A minibinder against a bacterial TfoX N-terminal domain-containing protein

Sequence of the target, a TfoX N-terminal domain-containing protein: MPYNKEIEDRIDALIRTWPNIDKKKMFGGICYLINGNMCFGIWKDYLIVRASVETTGKKLQEKHVKPFDITGKPMKGWFMVEQEGWRTPEDLGVWLTIGKDFALTLPEK

Sequence of the starting binder, 80 residues in four helices: QLKRKYTVDDVSEIFFDDAKEAKDFLKKLEGQKNFAELIKELKSRLKTMKKRFKKEGMDDEDKKQFKELLKLFDEVEKRQ

Predicted starting complex, target first:
Amino acid sequence: MPYNKEIEDRIDALIRTWPNIDKKKMFGGICYLINGNMCFGIWKDYLIVRASVETTGKKLQEKHVKPFDITGKPMKGWFMVEQEGWRTPEDLGVWLTIGKDFALTLPEK
Amino acid sequence: QLKRKYTVDDVSEIFFDDAKEAKDFLKKLEGQKNFAELIKELKSRLKTMKKRFKKEGMDDEDKKQFKELLKLFDEVEKRQ
Repeated sequence: MPYNKEIEDRIDALIRTWPNIDKKKMFGGICYLINGNMCFGIWKDYLIVRASVETTGKKLQEKHVKPFDITGKPMKGWFMVEQEGWRTPEDLGVWLTIGKDFALTLPEK
Repeated sequence: QLKRKYTVDDVSEIFFDDAKEAKDFLKKLEGQKNFAELIKELKSRLKTMKKRFKKEGMDDEDKKQFKELLKLFDEVEKRQ
């Protein structure tokens, strides 16, 4: 598996009480969904985060944030964060909340 | 609640969990004038992902996921 399971353990500890969250393996990574909508995930050593196009554009200006371009082009509304950007549980929680809050604006699937 | 026309840019935000989700999404697109263009774009992105994952090592589950999705897009494209 081309993803870091230690990241999965850290995420699972933080979201243990979040309602309506599911986890699925896909494309060599792990994807988390809230009400059936992807919110964040893990690929290799990266945290993958979904957000609005506007938020994504702003976050790409921050240190340790990279375009998510696994499809050959940067995916609008998605970015990835290097481990240095979420070393503490508090920092990780901020990224996860960004993905959660965006996914909650979407129609339930 | 409704929606509406997807552009090539709109599909750049979409991941499919599996072939079932992809099939359901493609059914929503079937009335659109740009359906063939959307299928081509989605198929192209999937091929690029597969190429990158092939270089990094794919397990059997990843291979199966790519195979099922590519087969679906090929079948839908043929119905054009």

The site on the target is built from strands and loops. Its nonpolar side chains include Met26, Phe27, Met38, Trp43, Phe68, Ile70, Met75 and Trp78. Its charged residues, apart from Asp69, are basic: Lys24, Lys25, Lys44, Arg50, Lys73, Lys76 and Lys109. The starting binder meets this surface mainly with helices 1, 3 and 4.

All structures and outcomes here are computed, not measured, and may not reflect real binding. Each design is made by editing the running best, which is initially the starting binder.

Design 1. With F53L in place, the target is predicted to be engaged better than by the starting binder. In helix 3, Phe53 lies against the target's Phe27, Trp43 and Ile70, and the smaller leucine keeps Phe27 and Trp43. Elsewhere, the target's Lys24 loses its packing with binder Asp17 and gains a salt bridge with binder Asp18. A compact aliphatic side chain may fit beside the target's rings more easily than another ring does. The edit is carried forward.

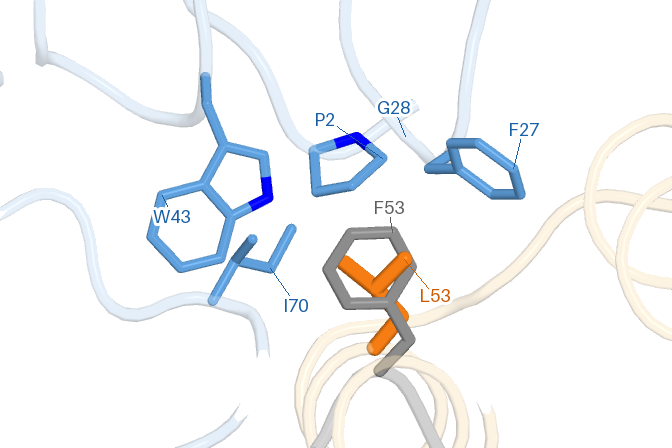
F53L beside target Phe27, Trp43 and Ile70, with the old side chain in gray, the new one in orange and target residues in blue. Dashes in these pictures mark polar contacts in a single prediction; the text follows the consensus of the predictions, so the two can differ.

Design 2. The expected effect of D9G, E13H, I14V and F15H on affinity is severely detrimental. Before these helix 1 edits, Asp9 pairs with target Lys76, Glu13 hydrogen-bonds to the backbone of target Trp78, and Ile14 grazes target Met75. The binder's Phe15 sits among target Met26, Phe27, Met38, Met75 and Trp78. Afterwards the binder cannot be placed reliably. Removing acids from a basic site and making a nonpolar contact more polar could both contribute, but the edits cannot be judged separately. None is kept.

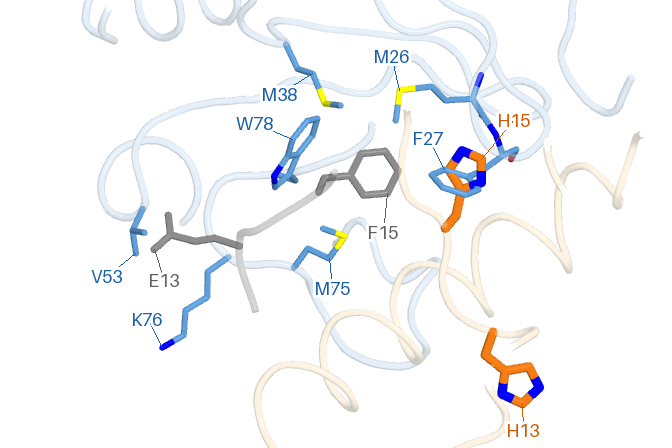
F15H and E13H, laid onto the earlier design's pose, near target Met26, Phe27, Met38, Met75, Lys76 and Trp78.

Design 3. With D62W, the binder is predicted to grip the target worse. Asp62, in helix 4, rests against target Phe27 and hydrogen-bonds to the backbone of target Gly28. Tryptophan is much bulkier and cannot accept a hydrogen bond as a carboxylate does, which may matter so close to the target's main chain. The new pose is too uncertain to confirm this, and Asp62 stays.

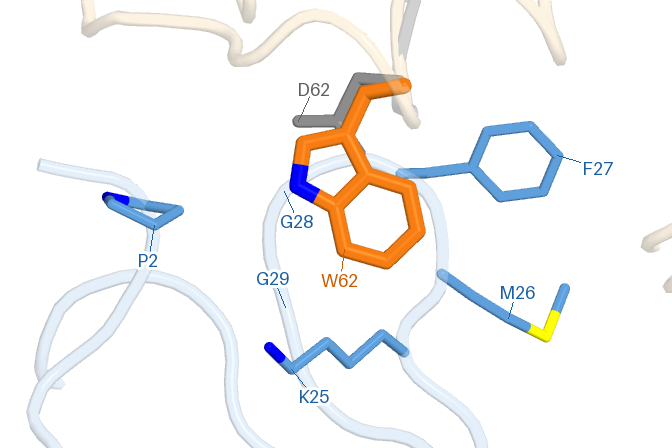
D62W beside the target stretch from Lys25 to Gly29.

Design 4. Modelled binding after G57F is on par with that of the running best. The loop residue Gly57 only brushes target Pro2, whereas phenylalanine leans on target Lys44. Other contacts are traded: binder Phe15 gains target Ile70 but loses Phe27 and Met38, and binder Glu13 loses its bond to the backbone of target Trp78. The gains and losses may cancel, and the edit is not adopted.

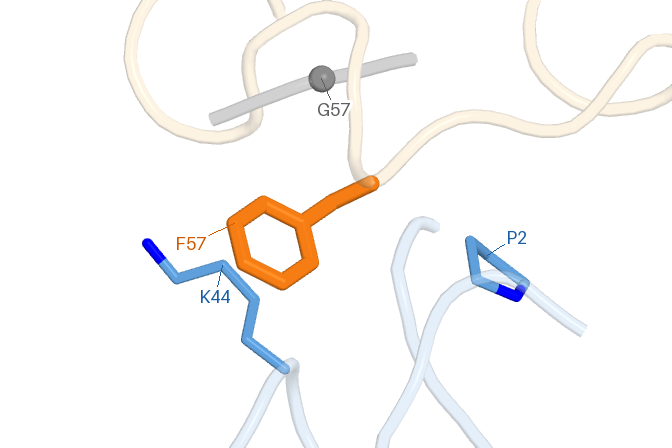
G57F, with the old binder laid onto the new pose, near target Pro2 and Lys44.

Design 5. Under R52K, predicted binding is essentially unaffected. Arg52, in helix 3, forms a salt bridge with target Asp69, bonds to its backbone and touches target Ile70. Lysine gives up the backbone bond but keeps the rest, and some packing is added elsewhere. Either positive side chain seems able to serve the acidic partner. The running best retains arginine.

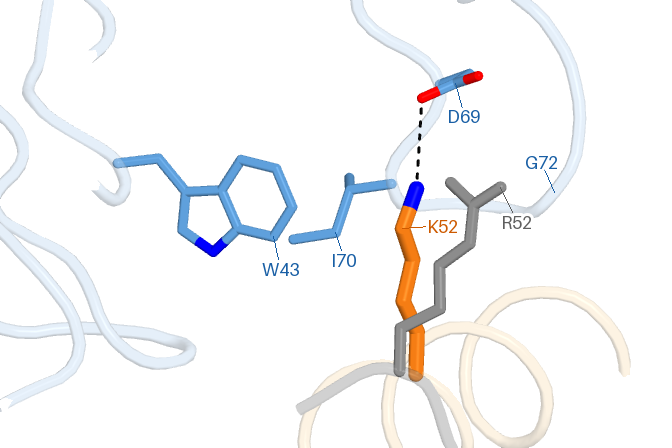
R52K near target Trp43, Asp69 and Ile70.

Design 6. With F25Q in place, the target is expected to be engaged better than by the running best. Phe25, in helix 2, has no steady contact with the target, and glutamine only just reaches target Lys109, but the pose shifts. Binder Asp9 exchanges its salt bridge with target Lys76 for a bond to that residue's backbone, and binder Ser12 gains a hydrogen bond to target Trp78. Binder Glu13 leaves target Lys76 and Trp78 for the backbone of target Met38. The benefit therefore appears indirect, arising from a reseating of helix 1. This design becomes the running best.

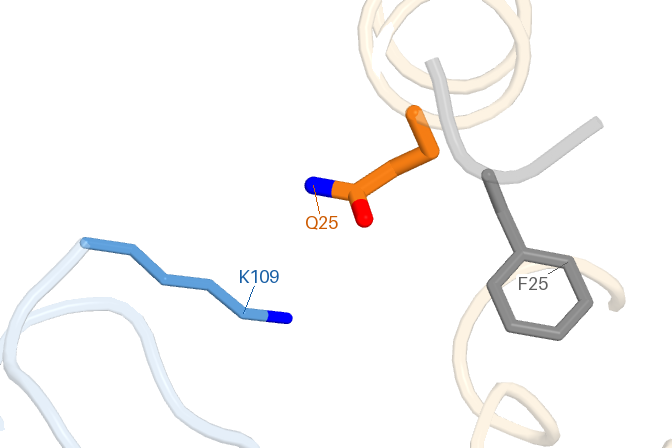
F25Q with target Lys109.

Design 7. The computed effect of D17S, L29I, K54E and Q65R on affinity is beneficial. In helix 4, Gln65 touches target Phe27, while the longer arginine also lies along target Met26 and bonds to the backbone of target Lys25. That lysine loses its contacts with binder Glu61 and Asp62. In a binder loop, Ser17 gives up the aspartate's salt bridge with target Lys24, and binder positions 29 and 54 make no steady target contact before or after. Arg65 offers the most visible explanation, although its contribution is not isolated. All four edits are carried forward.

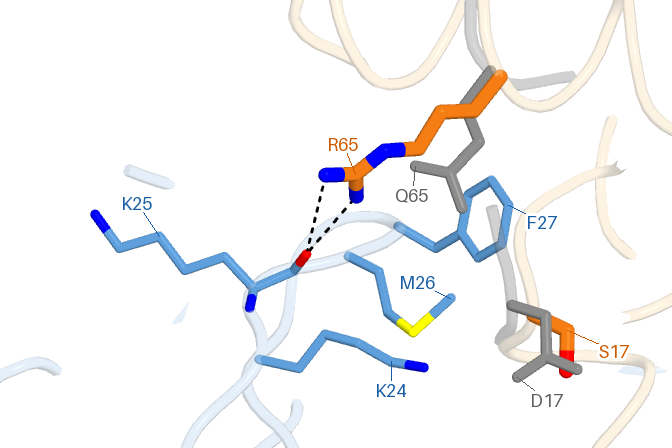
Q65R and D17S beside target Lys24, Lys25, Met26 and Phe27.

Design 8. With R45S and M49K, the binder is predicted to grip the target far worse. In helix 3, Arg45 hydrogen-bonds to target Thr71 and lies against Thr71 and Lys73; serine keeps only the packing with Thr71. Binder Met49 spans target Phe27, Ile70 and Thr71. Lysine still reaches Phe27 and Ile70 but brings a charge to nonpolar neighbours, which is probably costly. Helix 1 also loses hydrogen bonds to target Trp78 and Met38. Either edit or both may be responsible, and both are dropped.

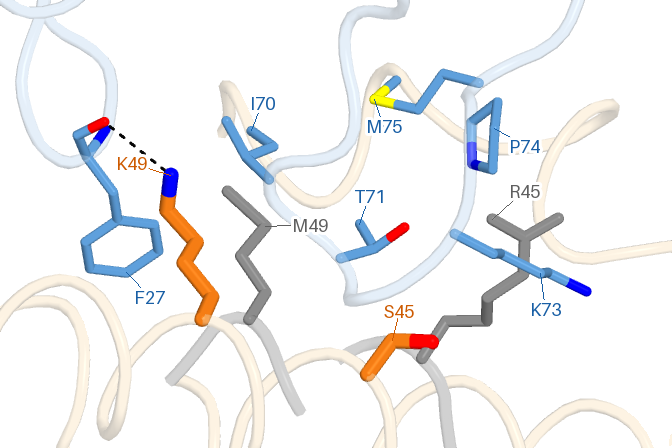
M49K and R45S near target Phe27, Ile70, Thr71 and Lys73.

Design 9. Predicted binding after D9E, E13D, F16M and R52M is worse than that of the running best. By now the binder's Phe16 occupies the patch that Phe15 holds at the start: target Met26, Met38, Phe68, Ile70, Met75 and Trp78. Methionine at 16 loses Phe68 and Ile70. Glu9 loses the bond to the backbone of target Lys76, and the shorter Asp13 no longer reaches target Arg50 or the Met38 backbone. Met52 cannot pair with target Asp69. Several modest losses plausibly add up, and the edits are set aside.

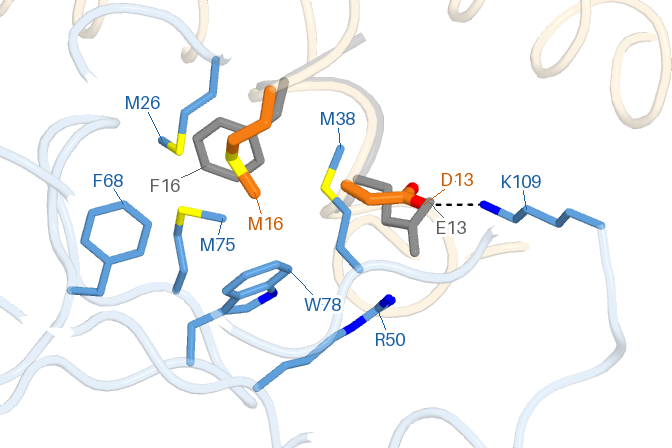
F16M and E13D among target Met26, Met38, Arg50, Phe68, Met75, Trp78 and Lys109.

Design 10. Under K33E, binding is expected to be about the same. This binder loop position has no steady target contact as either lysine or glutamate. Added negative charge seems to do little when it has no partner, even against a basic site. The edit is not kept.

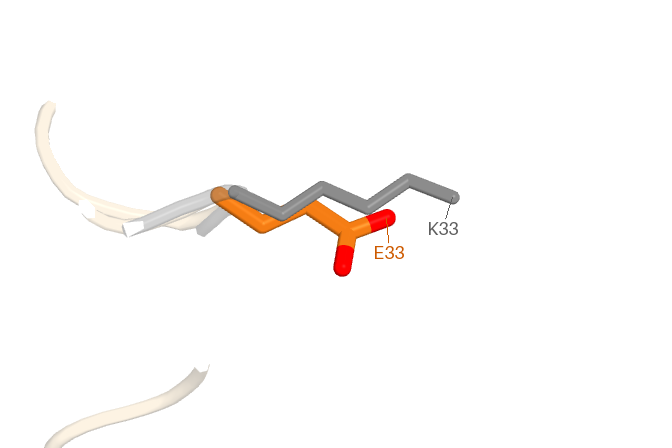
K33E, with no target residue close enough to be drawn.

Design 11. With K23R in place, the target is predicted to be engaged about as well as by the running best. The edit preserves the charge at a helix 2 position where neither side chain makes lasting contact with the target. Lys23 remains.

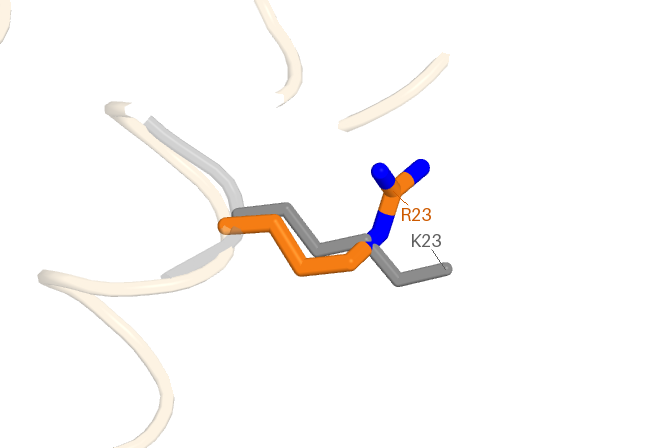
K23R, with no target residue within drawing range.

Design 12. The expected effect of E56D and L69K on affinity is beneficial. In helix 3, Asp56 keeps the salt bridge with target Lys44 but sheds the glutamate's packing against it. In helix 4, Leu69 touches target Phe27, whereas Lys69 has no steady partner on the target. Binder Glu41 gains a salt bridge with target Lys73, and binder Phe16 loses target Met26. These contacts do not clearly explain the gain or assign it to one edit. Both edits enter the running best.

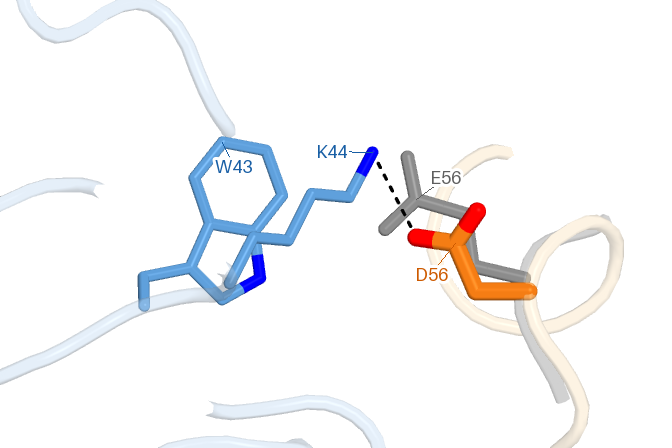
E56D beside target Trp43 and Lys44.

Design 13. With L53W, the modelled binder grips the target worse. Leu53 at this stage touches target Phe27, Trp43 and Ile70. Tryptophan keeps these and adds target Gly28, while binder Arg65 loses target Met26 and binder Phe16 regains it. Leucine has now outperformed both phenylalanine and tryptophan here, which suggests limited room: a larger side chain can touch more and still fit less well. Leucine stays.

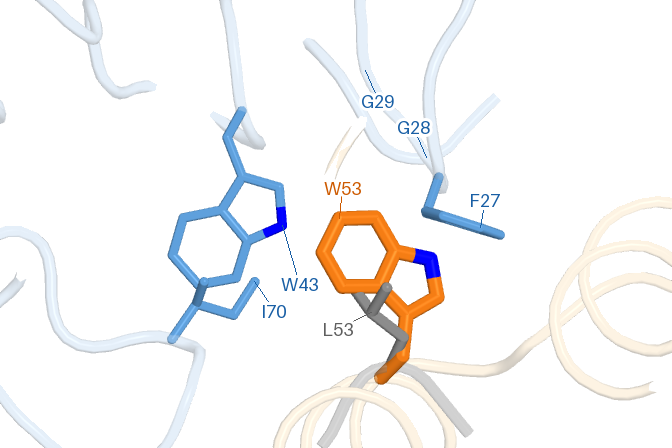
L53W among target Phe27, Gly28, Trp43 and Ile70.

Design 14. Computed binding after E13Y, F16N, R52K and R65I is far worse than that of the running best. Glu13 forms salt bridges with target Arg50 and Lys109 and bonds to the Met38 backbone, and tyrosine does none of this. The small, polar Asn16 keeps only target Trp78 from the phenylalanine's broad nonpolar patch. Ile65 retains its packing but loses the bond to the backbone of target Lys25, and Lys52 here lacks the salt bridge with target Asp69. Since R52K alone is neutral in design 5, the other edits are likelier causes. All four are discarded.

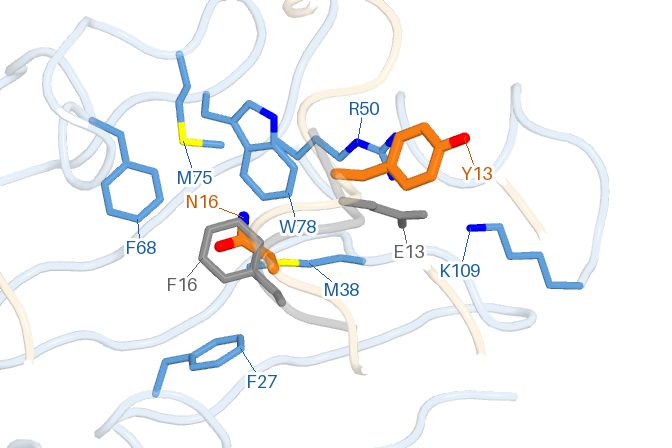
F16N and E13Y near target Phe27, Met38, Arg50, Phe68, Met75, Trp78 and Lys109.

Design 15. Under K69A, predicted binding is worse. Neither side chain at this helix 4 position contacts the target steadily. Elsewhere, binder Arg45 gains a bond to the backbone of target Lys73 and no longer sits close to its like charge, changes that would ordinarily look helpful. The contacts leave this result unexplained, and the binder keeps Lys69.

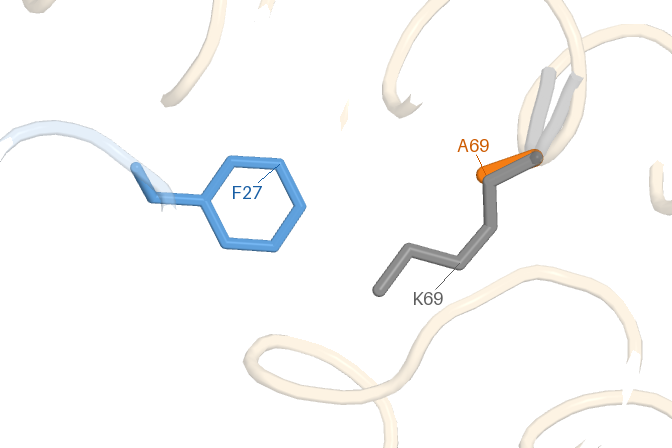
K69A with target Phe27.

Design 16. With E13Y and D62N in place, the target is expected to be engaged worse than by the running best. Tyr13 again forfeits the salt bridges with target Arg50 and Lys109 and the bond to the Met38 backbone. Asn62 stays against target Phe27 but loses the aspartate's hydrogen bonds to the backbone of Phe27 and Gly28. Binder Phe16 and Arg65 also lose some packing. Each edit removes a carboxylate with specific partners, so either could account for the decline. Neither is kept.

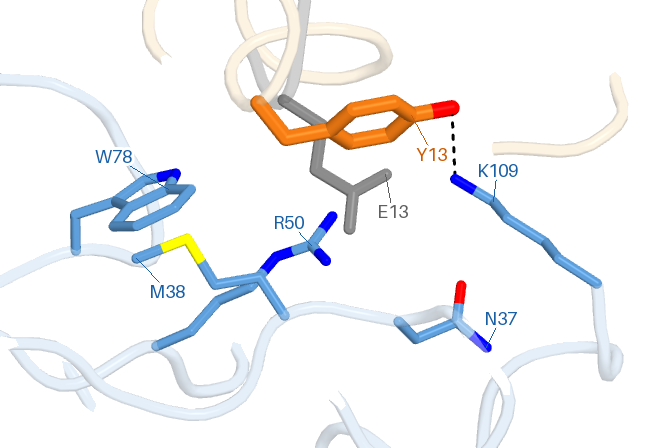
E13Y near target Met38, Arg50, Trp78 and Lys109.

The best design overall is design 12, which is predicted to bind far better than the starting binder and has a confidently modelled interface. It carries D17S, F25Q, L29I, F53L, K54E, E56D, Q65R and L69K.

Its sequence: QLKRKYTVDDVSEIFFSDAKEAKDQLKKIEGQKNFAELIKELKSRLKTMKKRLEKDGMDDEDKKRFKEKLKLFDEVEKRQ

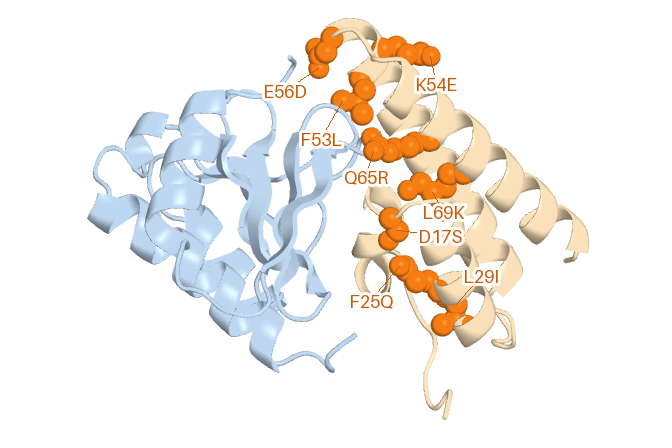
The whole final complex, with the target in pale blue, the binder in pale orange and the side chains that differ from the start as orange spheres.

The predictions favor a binder that covers two adjoining nonpolar areas. On helix 1, an aromatic Phe16 fills the patch around target Met38, Phe68, Ile70, Met75 and Trp78, with Phe15 alongside. On helices 3 and 4, Met49, Leu53 and Phe66 gather around target Phe27, and position 53 does better with leucine than with either ring tried.

Around this core, they favor polar side chains that reach particular partners. Binder Glu13 spans target Arg50 and Lys109, binder Glu41 and Asp56 meet target Lys73 and Lys44 respectively, and a positive residue at binder position 52 meets target Asp69. The binder's Asp9, Glu13, Asp62 and Arg65 hydrogen-bond to the target's backbone, and its Arg45 bonds to target Thr71.

They disfavor tryptophan at binder positions 53 and 62. On the less direct evidence of combined edits, they also disfavor polar or charged replacements at 15, 16 and 49, a short side chain at 45, and loss of the carboxylates at 13 and 62. Positions with little target contact cannot be assumed neutral: the predictions prefer glutamine to phenylalanine at binder position 25, and lysine to alanine at 69.